# Substitutions in a nanobody against a biotin/lipoyl-binding carrier protein

The target is a biotin/lipoyl-binding carrier protein: MAEDVVAPMLGKVLRLAAEPGARVKEDETLLVMEAMKMEIQVVAPRDGTLTAFRVAPGDAVDAGDVIAVLD

The starting nanobody, numbered sequentially along its chain: EVQLVESGGGVVQPGGSLRLSCAASGFIFSRSQMYWYRQAAGIERELIAAIQRSGKTEYVDSVKGRFTISRDNSENTMYLQMNSLRAEDTGLYYCATFVRDIGQQYGTYWGQGTLVTVSS

In silico complex, binder last:
């Protein structure tokens, strides 16, 4: 079943660190965002396939916004 | 009922050390990302350190090399070791997390804060 990966806080997406369609492992970095001058890595919550990003570099995000989908 | 309780604040001289603790309950601590914020008088809370569920850490430049965030998943507790304290480190220190509680609603949760005063 698909699982949404959500932003943990207000910030801005800096870069994507995985490719859609790739298999990822638990704790593998999916993307990096900036919050208050700190880079925050958003990681896979479990092993699975990264099916999509819902955001792009430069996008602003808020806590709870869906940023990726893991299958 | 997510609860976060900070402790370990106090008054220290410049150059001194303190260790803050954040006791957590009401969520699965071992699967959470945890954060320390601080708030000086008259300004907004500032994120200063983060720790991933894996133990990987991040810091703002102003505390890097002086502060160390850590976690003990067996005790549901996060720590902040603060060394080489400066007057500008004075403020109220909060732990925080963004998690789904028992009711399955995501939220940002904060402790009450612990005061750190560095006398100049």
């Amino acid at each position: 079943m698909a699982e949404d990966v959500v932003a943990p806080m207000l910030g801005k997406v800096l870069r994507l660190a995985a490719e859609p369609g790739a298999r990822v492992k638990e704790d593998e970095t999916l993307l990096v965002m900036e919050a208050m001058k700190m880079e925050i890595q958003v990681v896979a919550p479990r092993d699975g396939t990264l099916t999509a990003f819902r955001v792009a570099p430069g996008d602003a995000v808020d806590a709870g916004d869906v940023i990726a989908v893991l299958d | 009922e997510v609860q976060l309780v900070e402790s370990g604040g106090g008054v220290v001289q410049p150059g001194g050390s303190l260790r803050l603790s954040c006791a957590a309950s009401g969520f699965i601590f071992s699967r959470s990302q945890m954060y320390w914020y601080r708030q000086a008088a008259g300004i907004e809370r500032e994120l200063i350190a983060a720790i991933q569920r894996s133990g990987k850490t991040e810091y703002v430049d102003s505390v890097k090399g002086r502060f160390t965030i850590s976690r003990d998943n067996s005790e549901n507790t996060m720590y902040l070791q603060m060394n080489s304290l400066r007057a500008e480190d004075t403020g109220l220190y909060y732990c925080a997390t963004f998690v789904r509680d028992i009711g399955q609603q995501y939220g940002t949760y904060w402790g009450q804060g612990t005061l750190v005063t560095v006398s100049s």

Every structure and effect described here comes from a computed prediction of the complex, not from measurement.

1. K56V+E58S leaves predicted binding about the same, so the starting nanobody remains the template. In the binder's CDR2, Lys56 lies against target Gln41 and hydrogen bonds to it, whereas the shorter, nonpolar valine hardly reaches it. Ser58 keeps the contact that Glu58 makes with target Met38 and adds a hydrogen bond to the backbone of target Glu39, while binder Gln52 settles against Gln41. These losses and gains may roughly cancel.

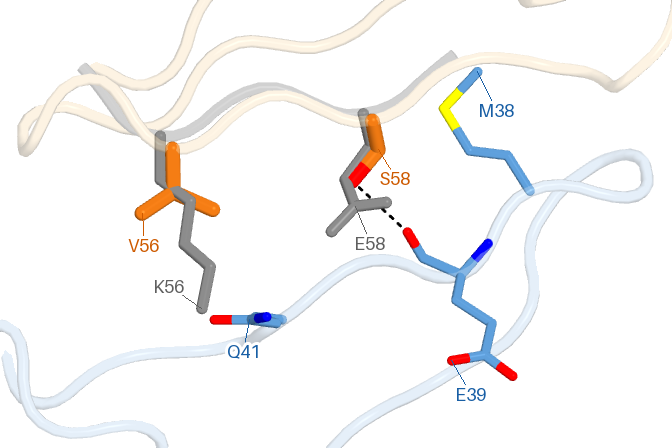
E58S and K56V beside target Met38, Glu39 and Gln41, with old side chains in gray, new ones in orange and target residues in blue. In every panel, a dashed line is a polar contact in that particular model; the text counts only contacts that most of the models share.

2. R31V+Q52D ranks far lower than the template. Binder Arg31, in CDR1, only grazes target Glu26, and binder Gln52, in CDR2, hydrogen bonds to the backbone of target Gln41. The altered nanobody cannot be placed reliably, so its contacts are unknown. Removing a positive charge and adding a negative one may be a poor match for a surface bearing Glu26 and Asp27.

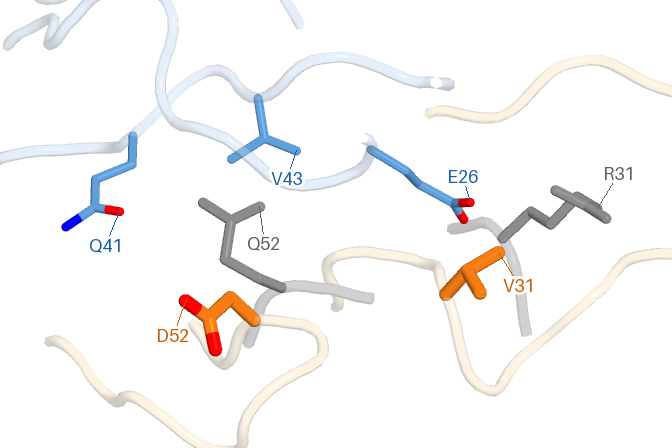
R31V and Q52D with target Glu26, Gln41 and Val43.

3. R53K+E58D is predicted to diminish binding sharply. In the template, CDR2 residue Arg53 forms salt bridges with target Glu26 and Asp27, rests on target Pro45 and hydrogen bonds to its backbone. Both substitutions preserve charge, yet no dependable binding arrangement emerges. Lysine lacks arginine's broad, multiply bonding guanidinium group, and aspartate has less reach than Glu58 toward target Met38, so either could contribute.

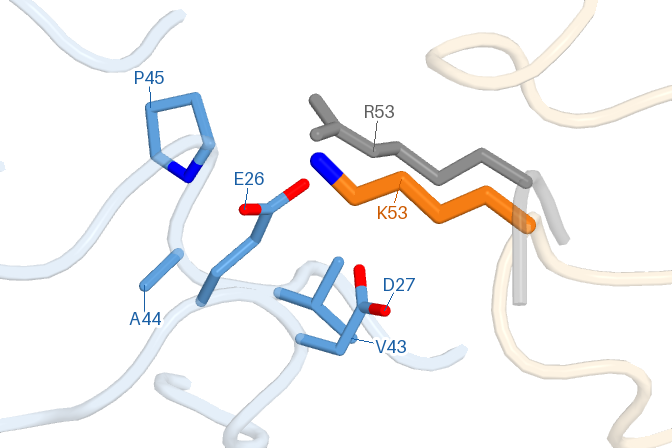
R53K near target Glu26, Asp27 and Pro45.

4. On its own, K56V ranks far lower and is not kept. Valine cannot make the hydrogen bond from Lys56 to target Gln41, and the predicted complex becomes too uncertain to read. Design 1 differs from this one only by E58S, which suggests that Ser58 compensates there, perhaps through its bond to the target backbone.

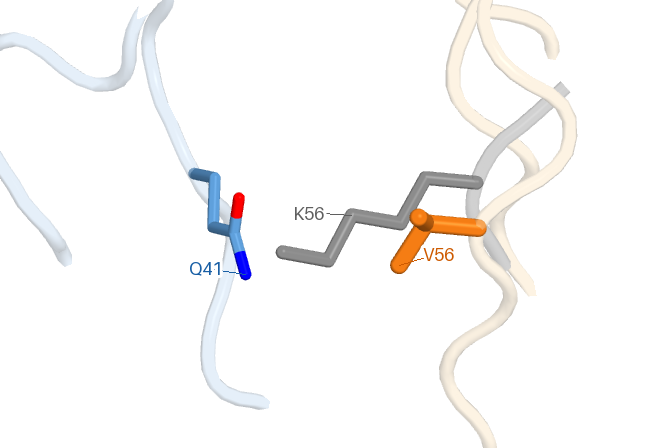
K56V next to target Gln41.

5. With S54N+F98L, predicted binding falls steeply. Binder Ser54, in CDR2, has only marginal contact with target Asp27, but Phe98, in CDR3, covers a patch made of target Val6, Pro8, Ala63 and Gly64. Leucine may be too small to replace the ring on this nonpolar surface. Without a trustworthy structure for the pair, that explanation stays tentative.

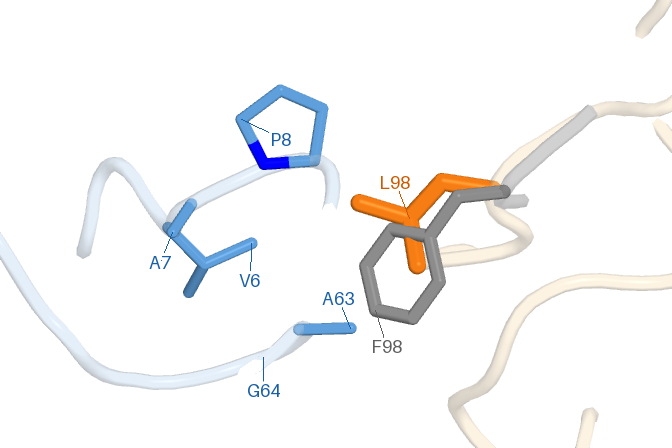
F98L with target Val6, Pro8, Ala63 and Gly64.

6. Q52I+S54N is predicted to boost binding and becomes the template. Ile52 gives up glutamine's hydrogen bond to the target backbone and only skims target Gln41 and Val43. Asn54 fits more closely against target Asp27 than serine does. Nearby, binder Arg53 gains contact with Val43, and binder Lys56 loses its hydrogen bond to Gln41. The benefit may come from a better seating of CDR2 as a whole. Since S54N is acceptable here, F98L looks the likelier cause of the drop in design 5.

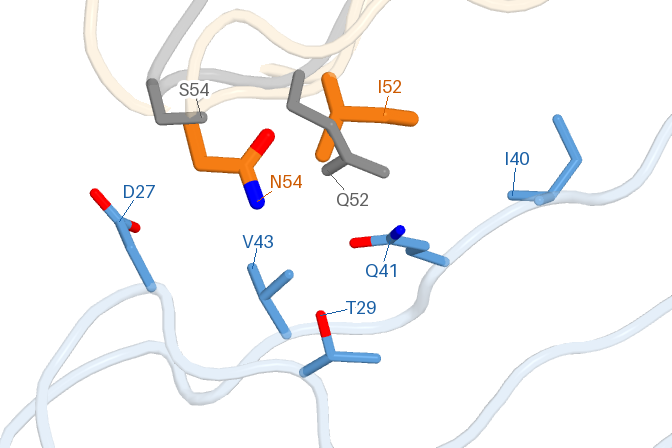
Q52I and S54N among target Asp27, Gln41 and Val43.

7. R31N+A50I ranks far below the new template. Binder Arg31 has no consistent partner on the target, while Ala50, in CDR2, sits just within reach of target Met38 and Ile40. A branched isoleucine might crowd that spot, but the modelled placement is too unreliable to show a clash.

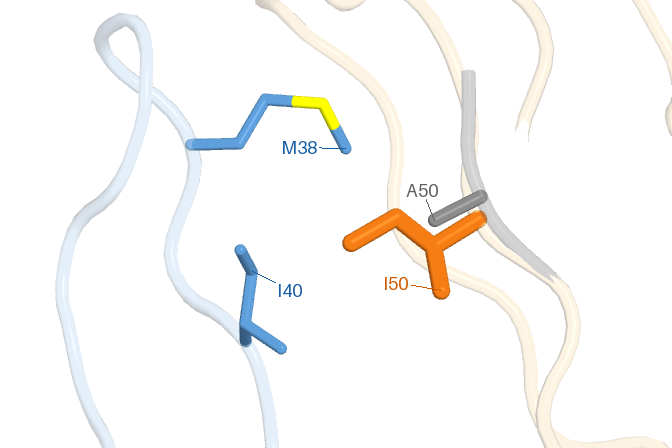
A50I beside target Met38 and Ile40.

8. K56V now ranks higher and is carried forward with Q52I+S54N. In this template Lys56 has already lost its hydrogen bond and scarcely meets target Gln41. Valine nestles against that residue, although binder Val60 loses contact with target Met38. The contrast with design 4 suggests that lysine becomes replaceable once its bond is gone. A substitution rejected in one background can be worth retesting after its neighbors change.

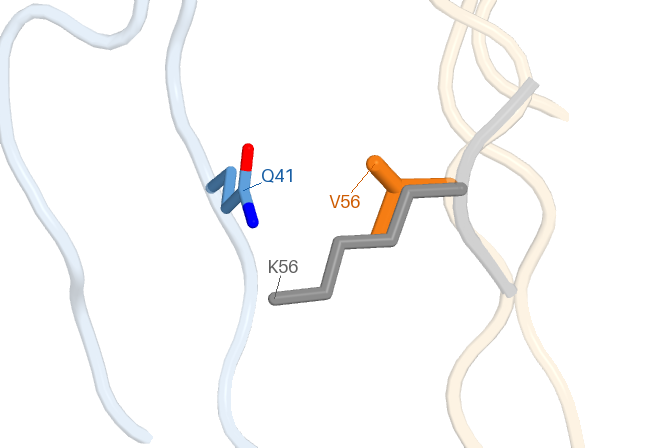
K56V and target Gln41.

9. R53G is predicted to diminish binding severely. Glycine removes the side chain that pairs with target Glu26 and Asp27 and lies across target Val43 and Pro45, and the nanobody no longer finds a convincing position. As a single substitution, this points directly to the importance of Arg53, though extra loop flexibility from glycine may add to the loss.

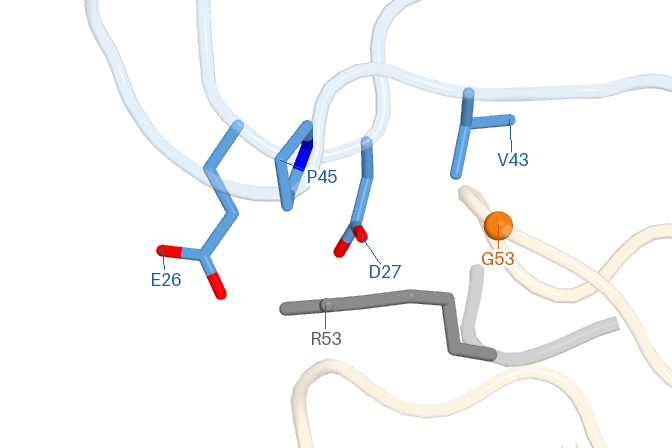
R53G with target Glu26, Asp27, Val43 and Pro45.

10. Y35F+N54Y ranks much lower. In CDR1, phenylalanine retains the contact between binder Tyr35 and target Met9. Binder Asn54 touches target Asp27 and, in the current template, hydrogen bonds to target Gln41, whereas the bulky tyrosine holds no lasting contact. Binder Arg53 gains packing against Asp27 and binder Glu58 bonds to Gln41, without making up the difference. The contacts implicate position 54, but a cost from removing the Tyr35 hydroxyl cannot be excluded.

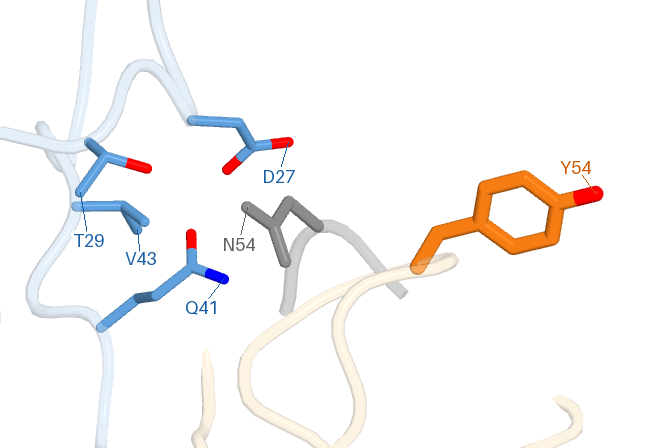
N54Y near target Asp27, Thr29, Gln41 and Val43.

11. Y59W is predicted to diminish binding, and the template stays as it is. Both tyrosine and tryptophan at this CDR2 position merely brush target Met38. The contacts do not explain the decline.

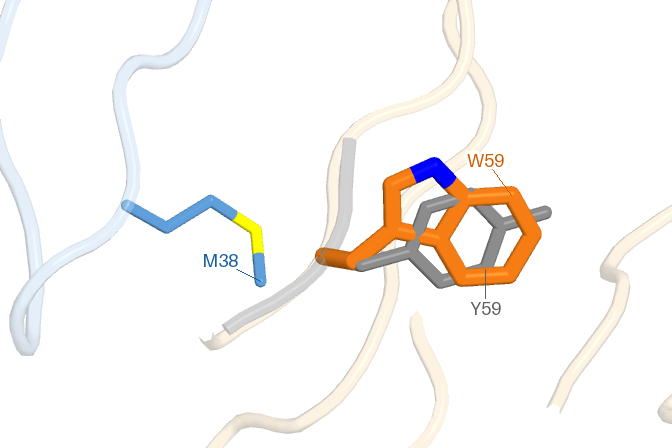
Y59W beside target Met38.

12. R31K+Y106W ranks higher, and both substitutions join the template. Binder Lys31 makes a faint contact with target Glu26, where Arg31 has no steady one. In CDR3, Trp106 rests on target Val6 just as tyrosine does. The larger indole ring may cover that nonpolar side chain more fully, but neither substitution is tested alone, so the credit cannot be assigned.

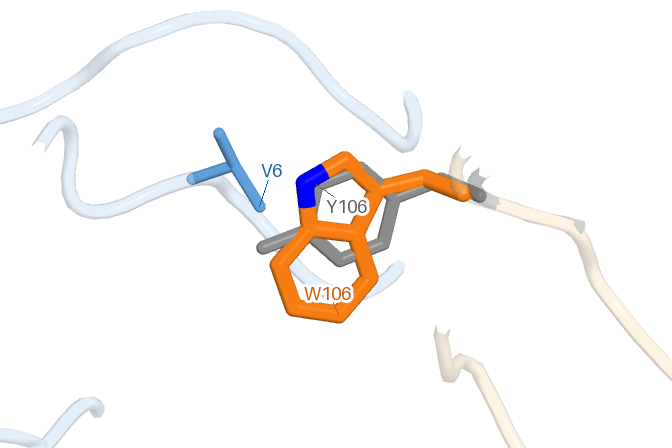
Y106W next to target Val6.

13. A large drop in predicted binding follows Y59F+F98K. Binder position 59 remains at the fringe of target Met38. The visible change is in CDR3, where Phe98 covers target Pro8, Ala63 and Gly64, but Lys98 leaves them for target Met9. A flexible, charged side chain probably suits this patch poorly, in keeping with the preference for a ring suggested by design 5.

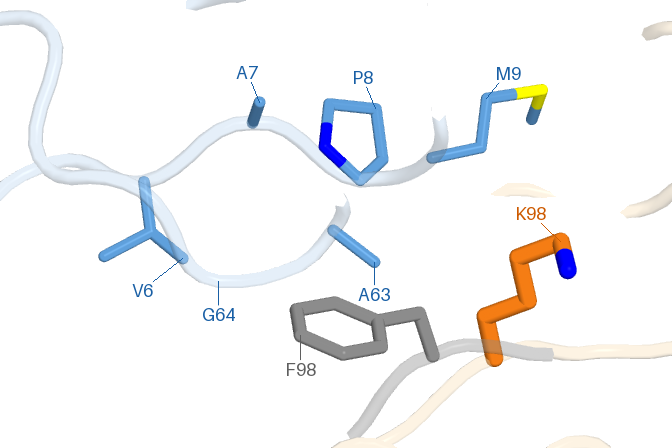
F98K with target Pro8, Met9, Ala63 and Gly64.

14. I52M+R53V ranks far lower. Binder Ile52 sits against target Val43 in this template, while methionine meets target Ile40 instead. Val53 touches target Asp27 but forms neither of arginine's salt bridges nor its bond to the target Pro45 backbone. Binder Asn54 and Phe98 also lose packing against target Asp27 and Gly64, respectively, although binder Gln33 gains a bond to the backbone of target Gln41. Given design 9, losing arginine is probably the main cost.

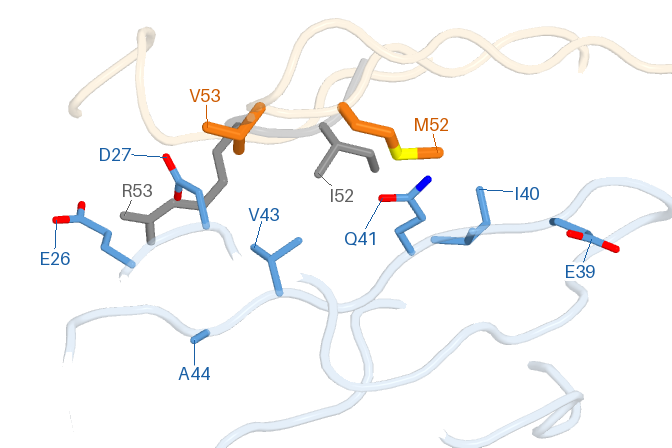
R53V and I52M among target Glu26, Asp27, Ile40 and Val43.

15. A50Y+Y59H is predicted to diminish binding greatly. Unlike the small alanine, binder Tyr50 spreads over target Met38, Glu39 and Ile40 and hydrogen bonds to the backbone at Glu39 and Gln41. His59 stays peripheral, and binder Tyr37 and Arg53 gain packing with target Met36 and Glu26. However, Arg53 leaves target Val43, and binder Asn54 and Val56 lose their hold on Gln41. The added bulk may displace CDR2, so new contacts have to be weighed against those they disrupt.

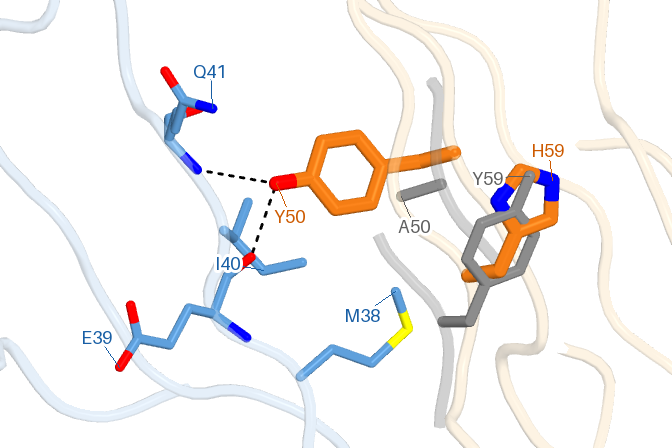
A50Y and Y59H with target Met38, Glu39, Ile40 and Gln41.

16. Y35E+R53K falls far down the ranking. Binder Glu35 still meets target Met9, though it puts a charge where a ring was. Lys53 keeps both salt bridges and the contact with target Val43, but loses the packing and backbone bond at target Pro45. Binder Asn54 also loses its bond to target Gln41, while binder Gln33 gains contact with target Pro8. As in design 3, charge alone may not replace arginine, but a second substitution again clouds the comparison.

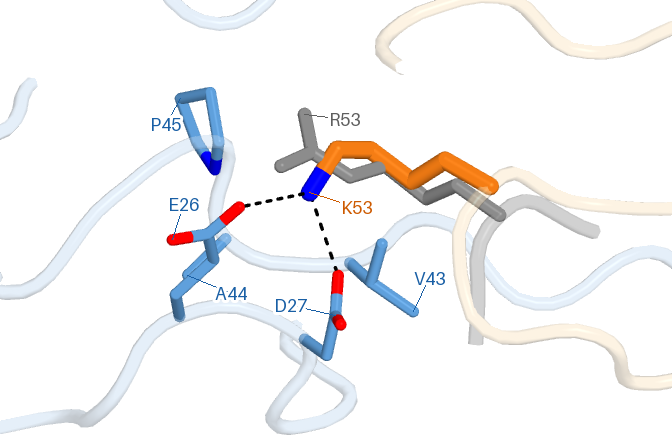
R53K beside target Glu26, Asp27, Val43 and Pro45.

17. For R53N+Y59V, predicted binding is much weaker. The short, neutral Asn53 hydrogen bonds to target Asp27 but gives up the salt bridges and the contacts with target Val43 and Pro45. Binder Asn54 no longer packs against Asp27, while binder Phe98 picks up target Val6. Val59, like tyrosine, hardly engages target Met38. The loss of arginine seems the larger factor, although design 11 shows that position 59 can matter too.

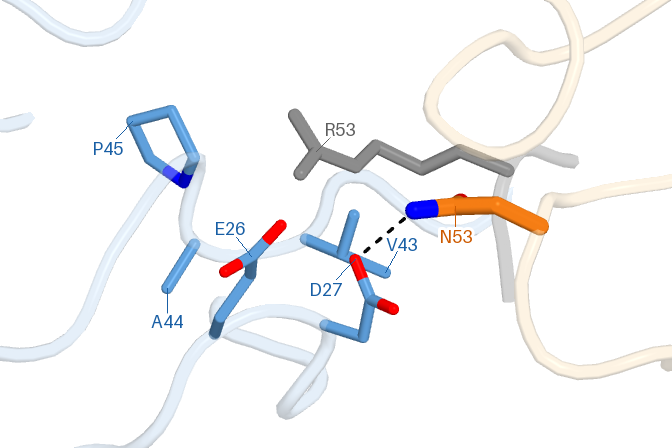
R53N near target Glu26, Asp27, Val43 and Pro45.

18. N54I+F98I ranks far lower and is discarded. Isoleucine's side chain cannot reproduce the hydrogen bonds from binder Asn54 to target Gln41 and the backbone of target Asp27. At binder position 98, it replaces a flat ring over target Pro8, Ala63 and Gly64 with a smaller, branched group. Both changes could plausibly hurt, and no credible complex is available to separate them.

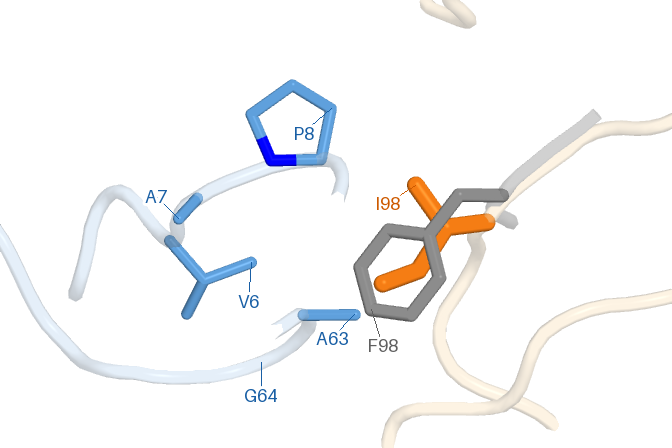
F98I with target Val6, Pro8, Ala63 and Gly64.

The best overall is design 12, which carries R31K+Q52I+S54N+K56V+Y106W, ranks far higher than the starting nanobody and has a confidently predicted interface.

Its sequence: EVQLVESGGGVVQPGGSLRLSCAASGFIFSKSQMYWYRQAAGIERELIAAIIRNGVTEYVDSVKGRFTISRDNSENTMYLQMNSLRAEDTGLYYCATFVRDIGQQWGTYWGQGTLVTVSS

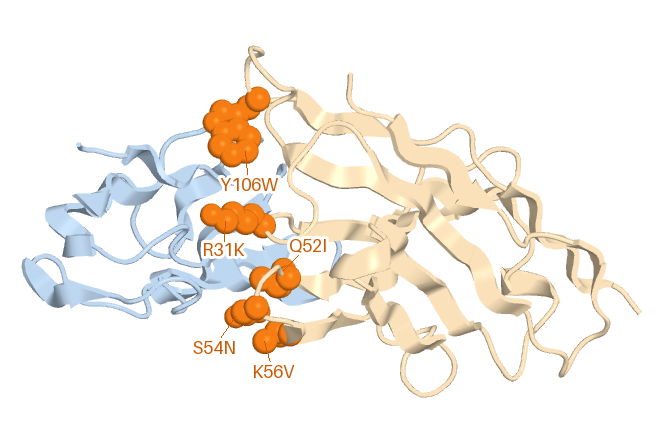
The whole final complex, with the target in pale blue, the binder in pale orange and side chains that differ from the start as orange spheres.

Against this target, the predictions most clearly favor arginine at binder position 53, where one side chain pairs with target Glu26 and Asp27, lies on Val43 and Pro45, and bonds to the backbone. Every design that replaces it ranks far lower. Around it, they favor a compact polar Asn54 that bonds to target Asp27 and Gln41, together with branched nonpolar residues: Ile52 against target Val43 and Val56 against Gln41. Val56 improves the ranking only after Ile52 and Asn54 are in place.

On the target's nonpolar surface, the predictions favor aromatic rings, with binder Phe98 over Pro8, Ala63 and Gly64, binder Trp106 on Val6, and binder Tyr35 on Met9. The evidence for each comes from paired substitutions and is less direct. Binder Glu58 leans on target Met38, and the framework's Leu47, which is never varied, contacts target Met9, Met36 and Met38.

The predictions argue against aliphatic or charged replacements for binder Phe98, bulky or nonpolar residues at position 54, and enlarging Ala50, again on the evidence of pairs. Designs that add negative charge at binder position 35 or 52 also fare poorly, as do all that replace Tyr59, despite its slight contact. The favored binder keeps a closely fitted CDR2 on the target's acidic patch and neighboring strand, with aromatic cover on the nonpolar surface beside them.